# Fitting a helical minibinder to a mixed polar and nonpolar surface

A surface that mixes nonpolar patches with charged side chains and exposed backbone poses a chemical problem: a binder must cover the greasy parts while compensating polar groups for the water it displaces. Here that surface belongs to a bacterial pyridoxamine 5'-phosphate oxidase N-terminal domain-containing protein, and the binder has 71 residues.

Target sequence: MTIMRSKEDLRALYGHPKPIPTNKVIDHVDDYCQRFIALSPFLVLSTQGKDGLVDISPRGDAPGFVEIENKISLLIPDRRGNNRIDTLENLIENPAIGILFLVPGMDETLRIQGVAEIETDSELCAHFSVQNKTPKSIIRVKAQEVYFQCAKALMRSKLWAGDYAIERSSFPAMGEIMKAHTQLDGPAETREEMLERYKDMMY

Starting binder: MSERERRRERKKAILREILLRLIEVQLKLVELKESGNPEDEEINRELLKIFRAAKQATREAVYEVWEEEAQ

Computed backbone of the complex, before any changes:
Amino acid sequence: MTIMRSKEDLRALYGHPKPIPTNKVIDHVDDYCQRFIALSPFLVLSTQGKDGLVDISPRGDAPGFVEIENKISLLIPDRRGNNRIDTLENLIENPAIGILFLVPGMDETLRIQGVAEIETDSELCAHFSVQNKTPKSIIRVKAQEVYFQCAKALMRSKLWAGDYAIERSSFPAMGEIMKAHTQLDGPAETREEMLERYKDMMY
Amino acid sequence: MSERERRRERKKAILREILLRLIEVQLKLVELKESGNPEDEEINRELLKIFRAAKQATREAVYEVWEEEAQ
């Protein structure tokens, strides 16, 4: 019987934020934000379609893969994945998007919320080619809320220091997990087999 | 560390520095565009083309160094 069900009761428990947490949100990417974005090799997208489920989609590449078009517009290449295009389908139904940028070595993160559209202009997509692999689309994000999040979560987890890193062999290969989840017959793909298959699939 | 590995590490350091300089160029291109002067639209497009070409070439070079390292 401890489920919180009202905003009033929630605020009674937590109080109200002080001015700095409230006022840190800006409506564009300033020079600080642009530098953070330009240094980032990794981000997570959040989208939500008509069914109301929130999708979470990681994106990663060498730093500079997100291009800053102007102070409110970002270009994110949609690179090869497993052909599940849930992010793009959600954006067709609902243009709202959330983005979390990470920079290895920095415990602070950058959050952007706004709206996105899917751009397929062939000349624009060609600008994002890597190894002669051209992304099929570019996600153009119009930033509406932009702010840095504090370092505490990454400091507590020691994400960049690596103190809690595991030996990968102590966890089952994904082939074993996928076989269990999909009920497929036959031998599970080993990690070595998966890595060999990925060689030509990164872009 | 072998001499081949030392040369590769120097190349990686140079390429990282080039990427950092391109980030500074990108910030300046955004600043120039934010000036909002319609007379500057053609030069902004041309500078963007040059910047994108330099960035694409640098990213390809970074990837090639990564491939050498994986061998």

All structures and outcomes here are computed predictions, untested by experiment. Each variant is compared with its parent, the best design so far. Target residues are always labelled as such; all others belong to the binder.

## Arginine 21 to glycine

Glycine at this first-helix position is expected to help, and the variant becomes the parent. The starting design cannot be placed reliably on the target, and Gly21 makes no consistent contact, so contacts do not explain the gain. Glycine usually destabilizes helices, which argues against generalizing from it.

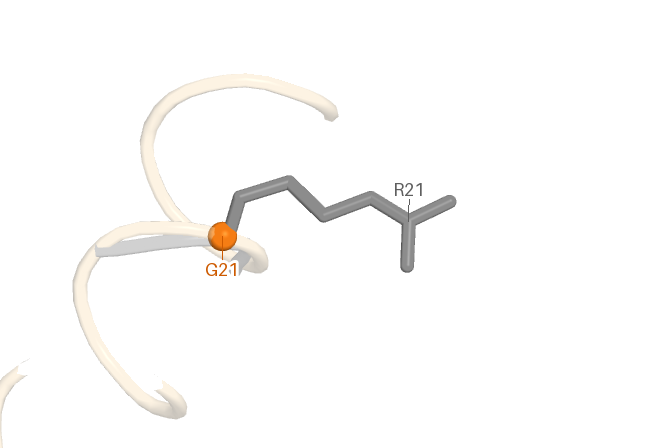
Arginine 21 to glycine, with the old residue gray and the new orange; target residues, otherwise blue, are too distant to appear. Dashes in these pictures mark polar contacts in a single prediction; some don't hold up in repeat predictions, and the text doesn't count them.

## Glutamine 26 to leucine, glutamate 60 to phenylalanine

With Leu26 and Phe60, the design is predicted to bind far worse. In the parent, Gln26 rests against target Ile68, while Glu60, on the second helix, touches target Val130 and hydrogen-bonds to the backbone of target Gln131. The variant has no dependable binding geometry. Neither new side chain can hydrogen-bond, a plausible cost, and the parent stays.

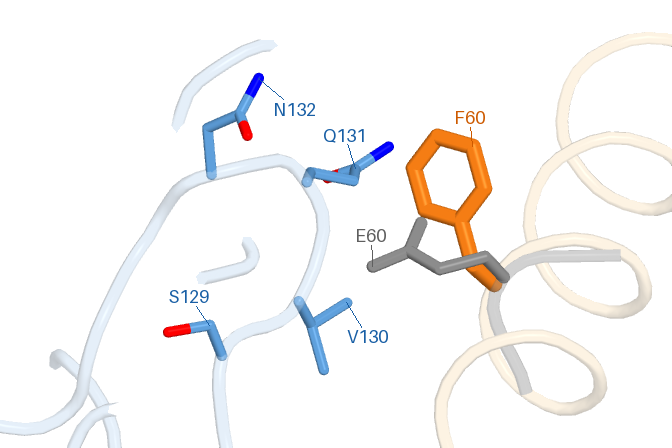
Glutamate 60 to phenylalanine, beside target Ser129, Val130, Gln131 and Asn132.

## Glutamine 26 to arginine, isoleucine 50 to valine

The modelled interaction gets weaker with Arg26 and Val50, so neither is kept. The binder's placement again becomes uncertain. Gln26 touches target Ile68 in the parent, whereas Ile50 has no regular partner, making the longer, charged arginine the likelier cause.

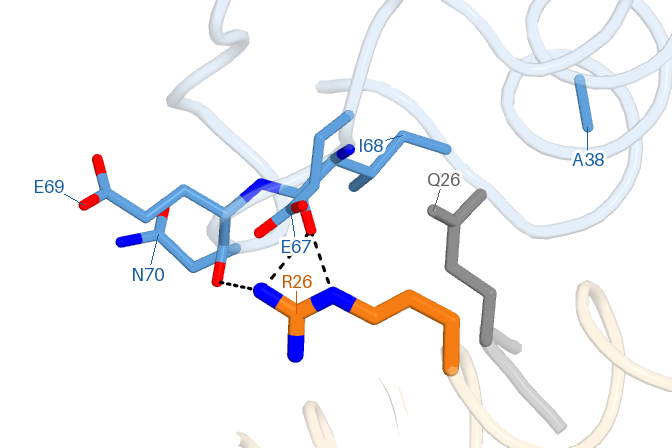
Glutamine 26 to arginine, near target Ala38 and Glu67 through Asn70.

## Lysine 28 to glutamate, isoleucine 43 to leucine

Together, Glu28 and Leu43 are expected to help, and both carry forward. Neither position engages the target before or after. Elsewhere, Leu27 gains packing against target Asp31 and Arg35, and Val30 against target Lys71, suggesting an indirect effect on how the first helix settles.

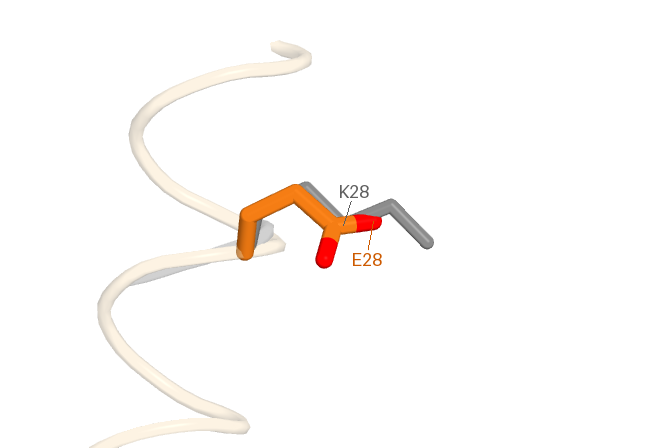
Lysine 28 to glutamate, with no target residue near enough to show.

## Glutamine 56 to lysine, threonine 58 to histidine

This second-helix pair is predicted to bind better and gives the next parent. Gln56 grazes target Ala126, His127 and Ser129; Lys56 brushes only the serine, and position 58 stays out of steady contact. The benefit may come from new packing of Leu19 on target Pro63 and Arg59 on target Val130.

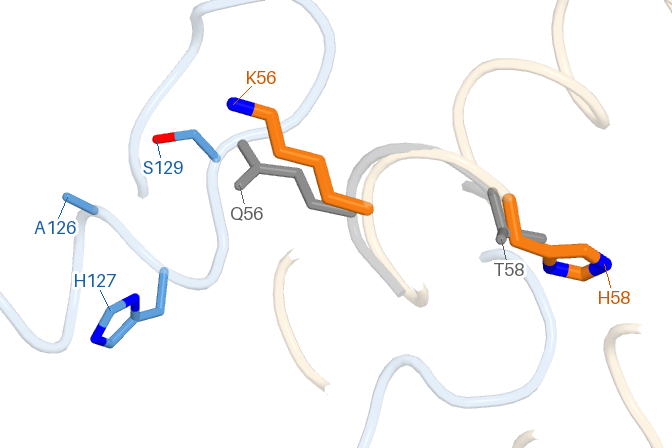
Glutamine 56 to lysine and threonine 58 to histidine, with target Ala126, His127 and Ser129.

## Glutamate 34 to aspartate, lysine 55 to alanine

Asp34 and Ala55 strengthen the modelled interaction and are retained. The shorter acid keeps the packing against target Lys71 and adds a salt bridge to it. Ala55 gives up a salt bridge with target Glu67, while Val62 gains contact with target Ala62. A better-placed carboxylate may outweigh the loss, although neither mutation is tested alone.

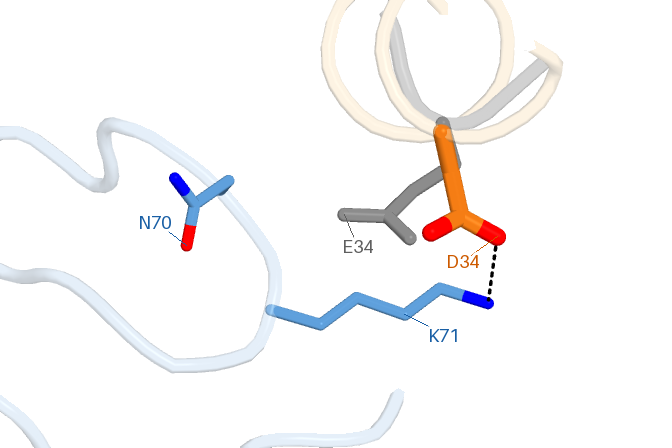
Glutamate 34 to aspartate, beside target Asn70 and Lys71.

## Leucine 19 to isoleucine, arginine 59 to serine

These mutations are expected to hurt badly and are dropped. Ile19 preserves leucine's contact with target Pro63. Arg59 hydrogen-bonds to the backbone of target His127, but serine only skims target Ala62. Arginine's reach probably matters more than relieving its repulsion from nearby target Arg79.

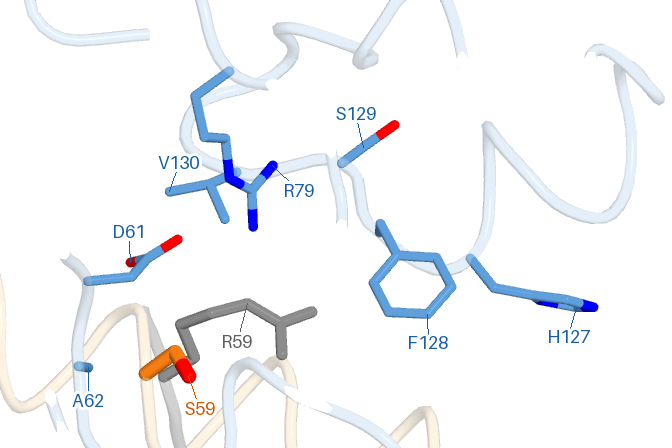
Arginine 59 to serine, among target residues including Ala62, Arg79 and His127.

## Valine 30 to leucine

Leucine here makes the modelled interaction much weaker, so valine stays. Val30 nestles among target Gln34, Ile68, Asn70 and Lys71; leucine keeps only the isoleucine contact. Gln26 also loses its hydrogen bond to the backbone of target Ile68, and Asp34 its packing on target Lys71. One extra carbon and different branching apparently disrupt a close fit.

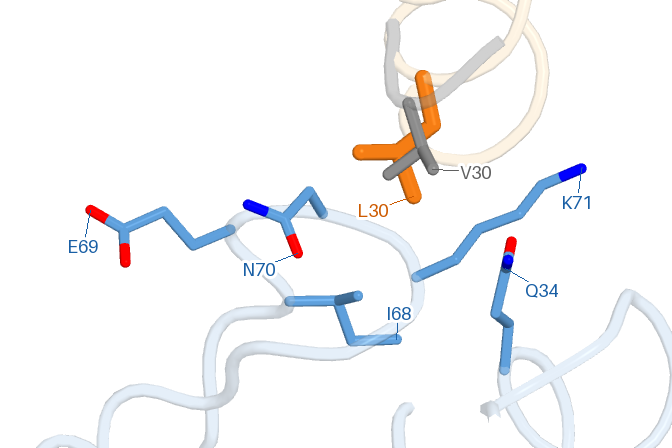
Valine 30 to leucine, with target Gln34 and Ile68 through Lys71.

## Arginine 8 to isoleucine, asparagine 44 to histidine

The variant with Ile8 and His44 is predicted to bind better and replaces the parent. Neither the old nor the new residues contact the target consistently. Phe51, however, now lies against target Glu67, and Arg59 against target Phe128, perhaps reflecting an adjustment of the second helix.

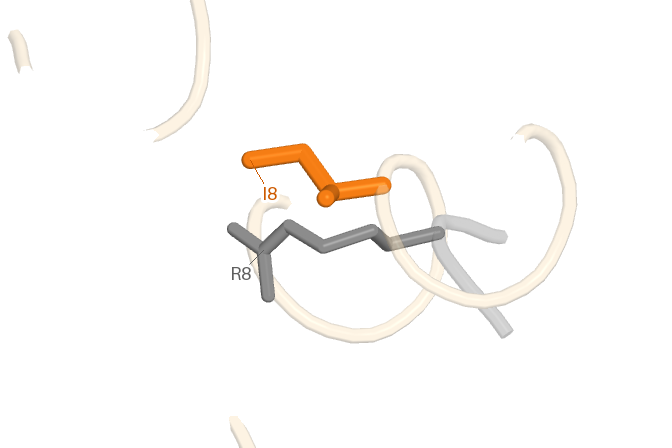
Arginine 8 to isoleucine, with no target residue close enough to draw.

## Isoleucine 23 to phenylalanine, arginine 52 to tyrosine

Much worse binding is predicted for this aromatic pair, and the parent stands. Ile23 sits against target Arg35, Ala38 and Leu39, while Arg52 forms a salt bridge with target Glu67 and touches target His127. The variant cannot be positioned with confidence. Phenylalanine may crowd the target helix, and tyrosine lacks the charge for the bridge; either could be responsible.

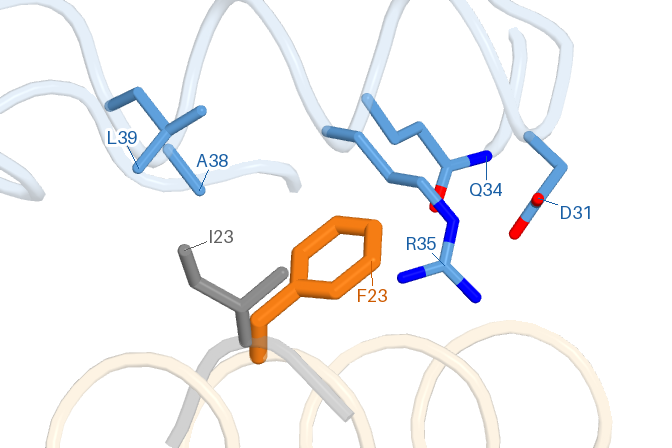
Isoleucine 23 to phenylalanine, facing target residues including Arg35, Ala38 and Leu39.

## Aspartate 34 to tyrosine, arginine 59 to tryptophan

The modelled interaction weakens sharply with Tyr34 and Trp59, and both are discarded. Tyrosine still touches target Lys71 but loses the salt bridge. Tryptophan trades the backbone hydrogen bond at target His127 for a bond to target Asp61, and contacts target Ala62, Val130 and Tyr203. Although Arg52 gains a hydrogen bond to target His127, Phe51, Val62 and Tyr63 all lose packing. A large ring may win contacts at its neighbours' expense.

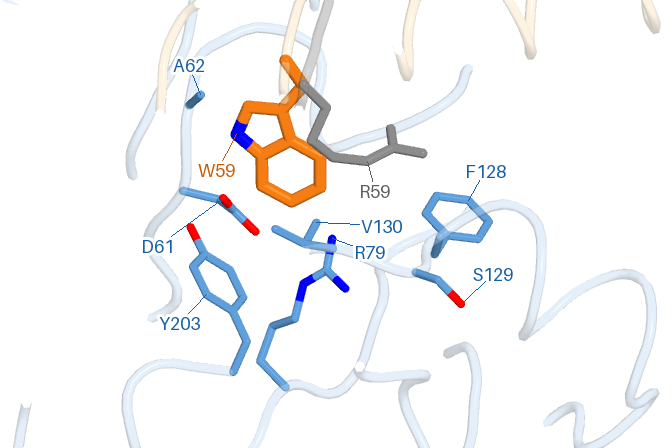
Arginine 59 to tryptophan, amid target residues including Asp61, Ala62, Val130 and Tyr203.

## Glutamine 26 to arginine, lysine 33 to glutamate

This combination is expected to hurt, leaving the parent unchanged. Position 33 only grazes target Glu69 and Asn70 with either charge. Arg26 still touches target Ile68 but lacks glutamine's hydrogen bond to its backbone, a likely cost. Val30 also loses contact with that isoleucine, and Phe51 with target Glu67.

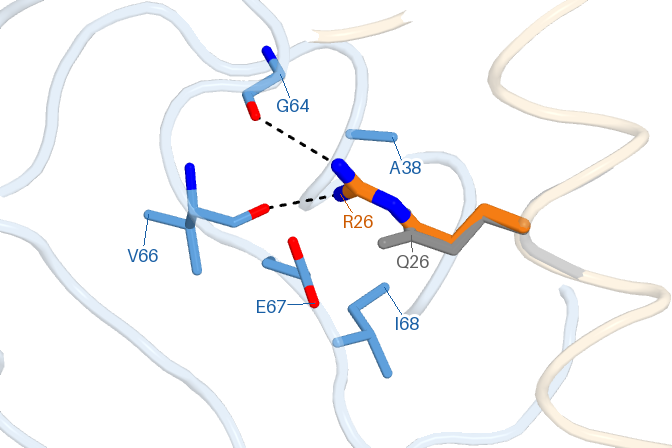
Glutamine 26 to arginine, with target Ala38, Gly64, Val66, Glu67 and Ile68.

## Leucine 48 to glutamate

With Glu48, the binder is predicted to bind far worse, so leucine remains. Leu48 lightly touches target Glu67. In the variant the binder shifts, and glutamate pairs with target Arg35, close to the like charge of target Asp31. Tyr63 gains contacts with target Asp61 and Ala62, but Gln26 leaves target Ile68 and Leu27 leaves target Gln34. The new salt bridge seems poor compensation for unseating the first helix.

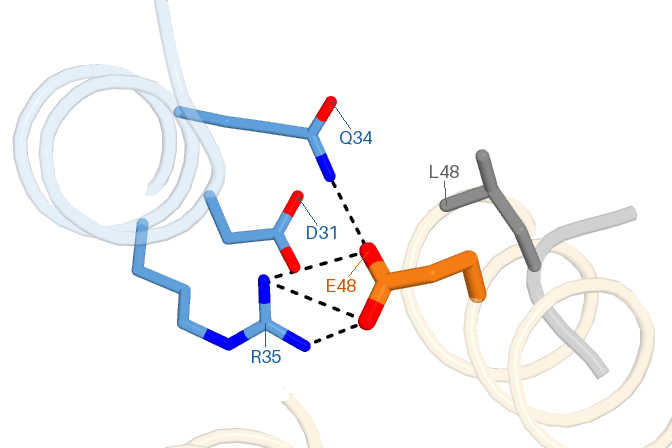
Leucine 48 to glutamate, with the parent overlaid on the new pose, near target Asp31, Gln34 and Arg35.

## Phenylalanine 51 to aspartate, lysine 56 to serine

Asp51 and Ser56 together are expected to hurt greatly and are not adopted. Aspartate loses the ring's packing against target Glu67, whose charge would tend to repel it. Position 56 remains marginal, brushing target Ser129. Arg59 also loses its packing on target Phe128 and Val130, so the disturbance appears to spread along the second helix.

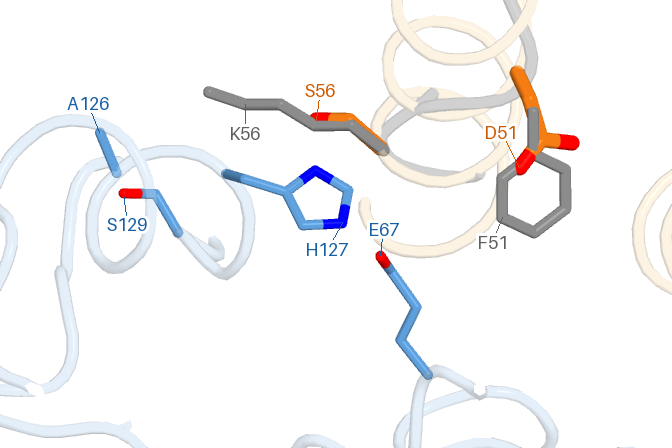
Phenylalanine 51 to aspartate and lysine 56 to serine, with target Glu67, Ala126, His127 and Ser129.

## Glutamine 26 to arginine, glutamate 64 to aspartate

The modelled interaction gets far weaker with Arg26 and Asp64, and the parent is kept. Asp64 hydrogen-bonds to target Gln131, which Glu64 hardly reaches. Arg26 contacts target Glu67 and Ile68 but again lacks the backbone hydrogen bond, while Phe51 and Arg59 lose packing. Every Arg26 variant fares worse, which implicates arginine, though it always accompanies another mutation.

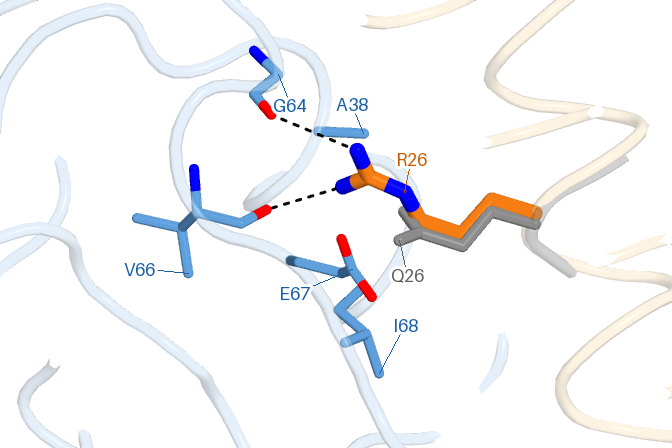
Glutamine 26 to arginine, beside target residues including Val66, Glu67 and Ile68.

## The resulting design

The best design is the parent formed by adding arginine 8 to isoleucine and asparagine 44 to histidine. It also carries Gly21, Glu28, Asp34, Leu43, Ala55, Lys56 and His58. It is predicted to bind far better than the start, with a confidently modelled interface.

Final binder: MSERERRIERKKAILREILLGLIEVQLELVELKDSGNPEDEELHRELLKIFRAAAKAHREAVYEVWEEEAQ

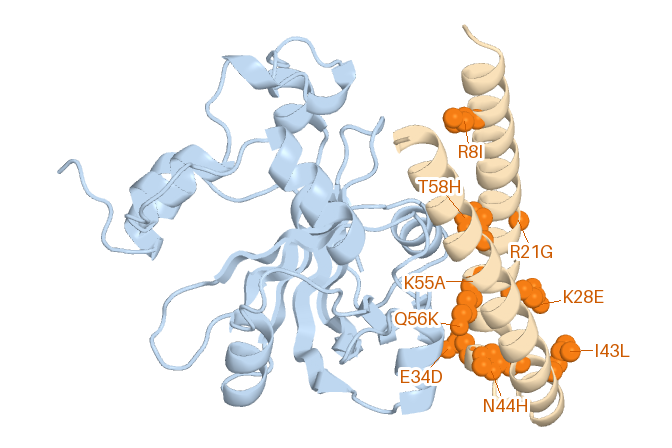
The final complex, with the target pale blue, the binder pale orange and the mutated side chains as orange spheres.

## What this target wants from a binder

On the first helix, the predictions favor closely fitted aliphatic side chains: Leu19 on target Pro63, Ile23 and Leu27 against the helix bearing target Arg35, and compact Val30 beside target Ile68. Polar residues complete this face. Gln26 hydrogen-bonds to the backbone of target Ile68, Glu24 pairs with target Arg35, and Glu31 and Asp34 pair with target Lys71.

On the second helix, they favor aromatic Phe51 and positive Arg52 at target Glu67, with long, polar Arg59 and Glu60 reaching the backbone of target His127 and Gln131, respectively. Val62, Tyr63 and Trp66 add packing on target Ala62, Tyr203 and Met202, in that order.

The predictions most directly disfavor leucine at 30 and glutamate at 48. Paired mutations also caution against replacing Gln26, Arg59 or Glu60, putting an acid at 51, or introducing aromatic rings at 23, 34 or 52. Positions outside the interface are worth varying, but within it the models favor preserving close fit and hydrogen bonds to the target's backbone.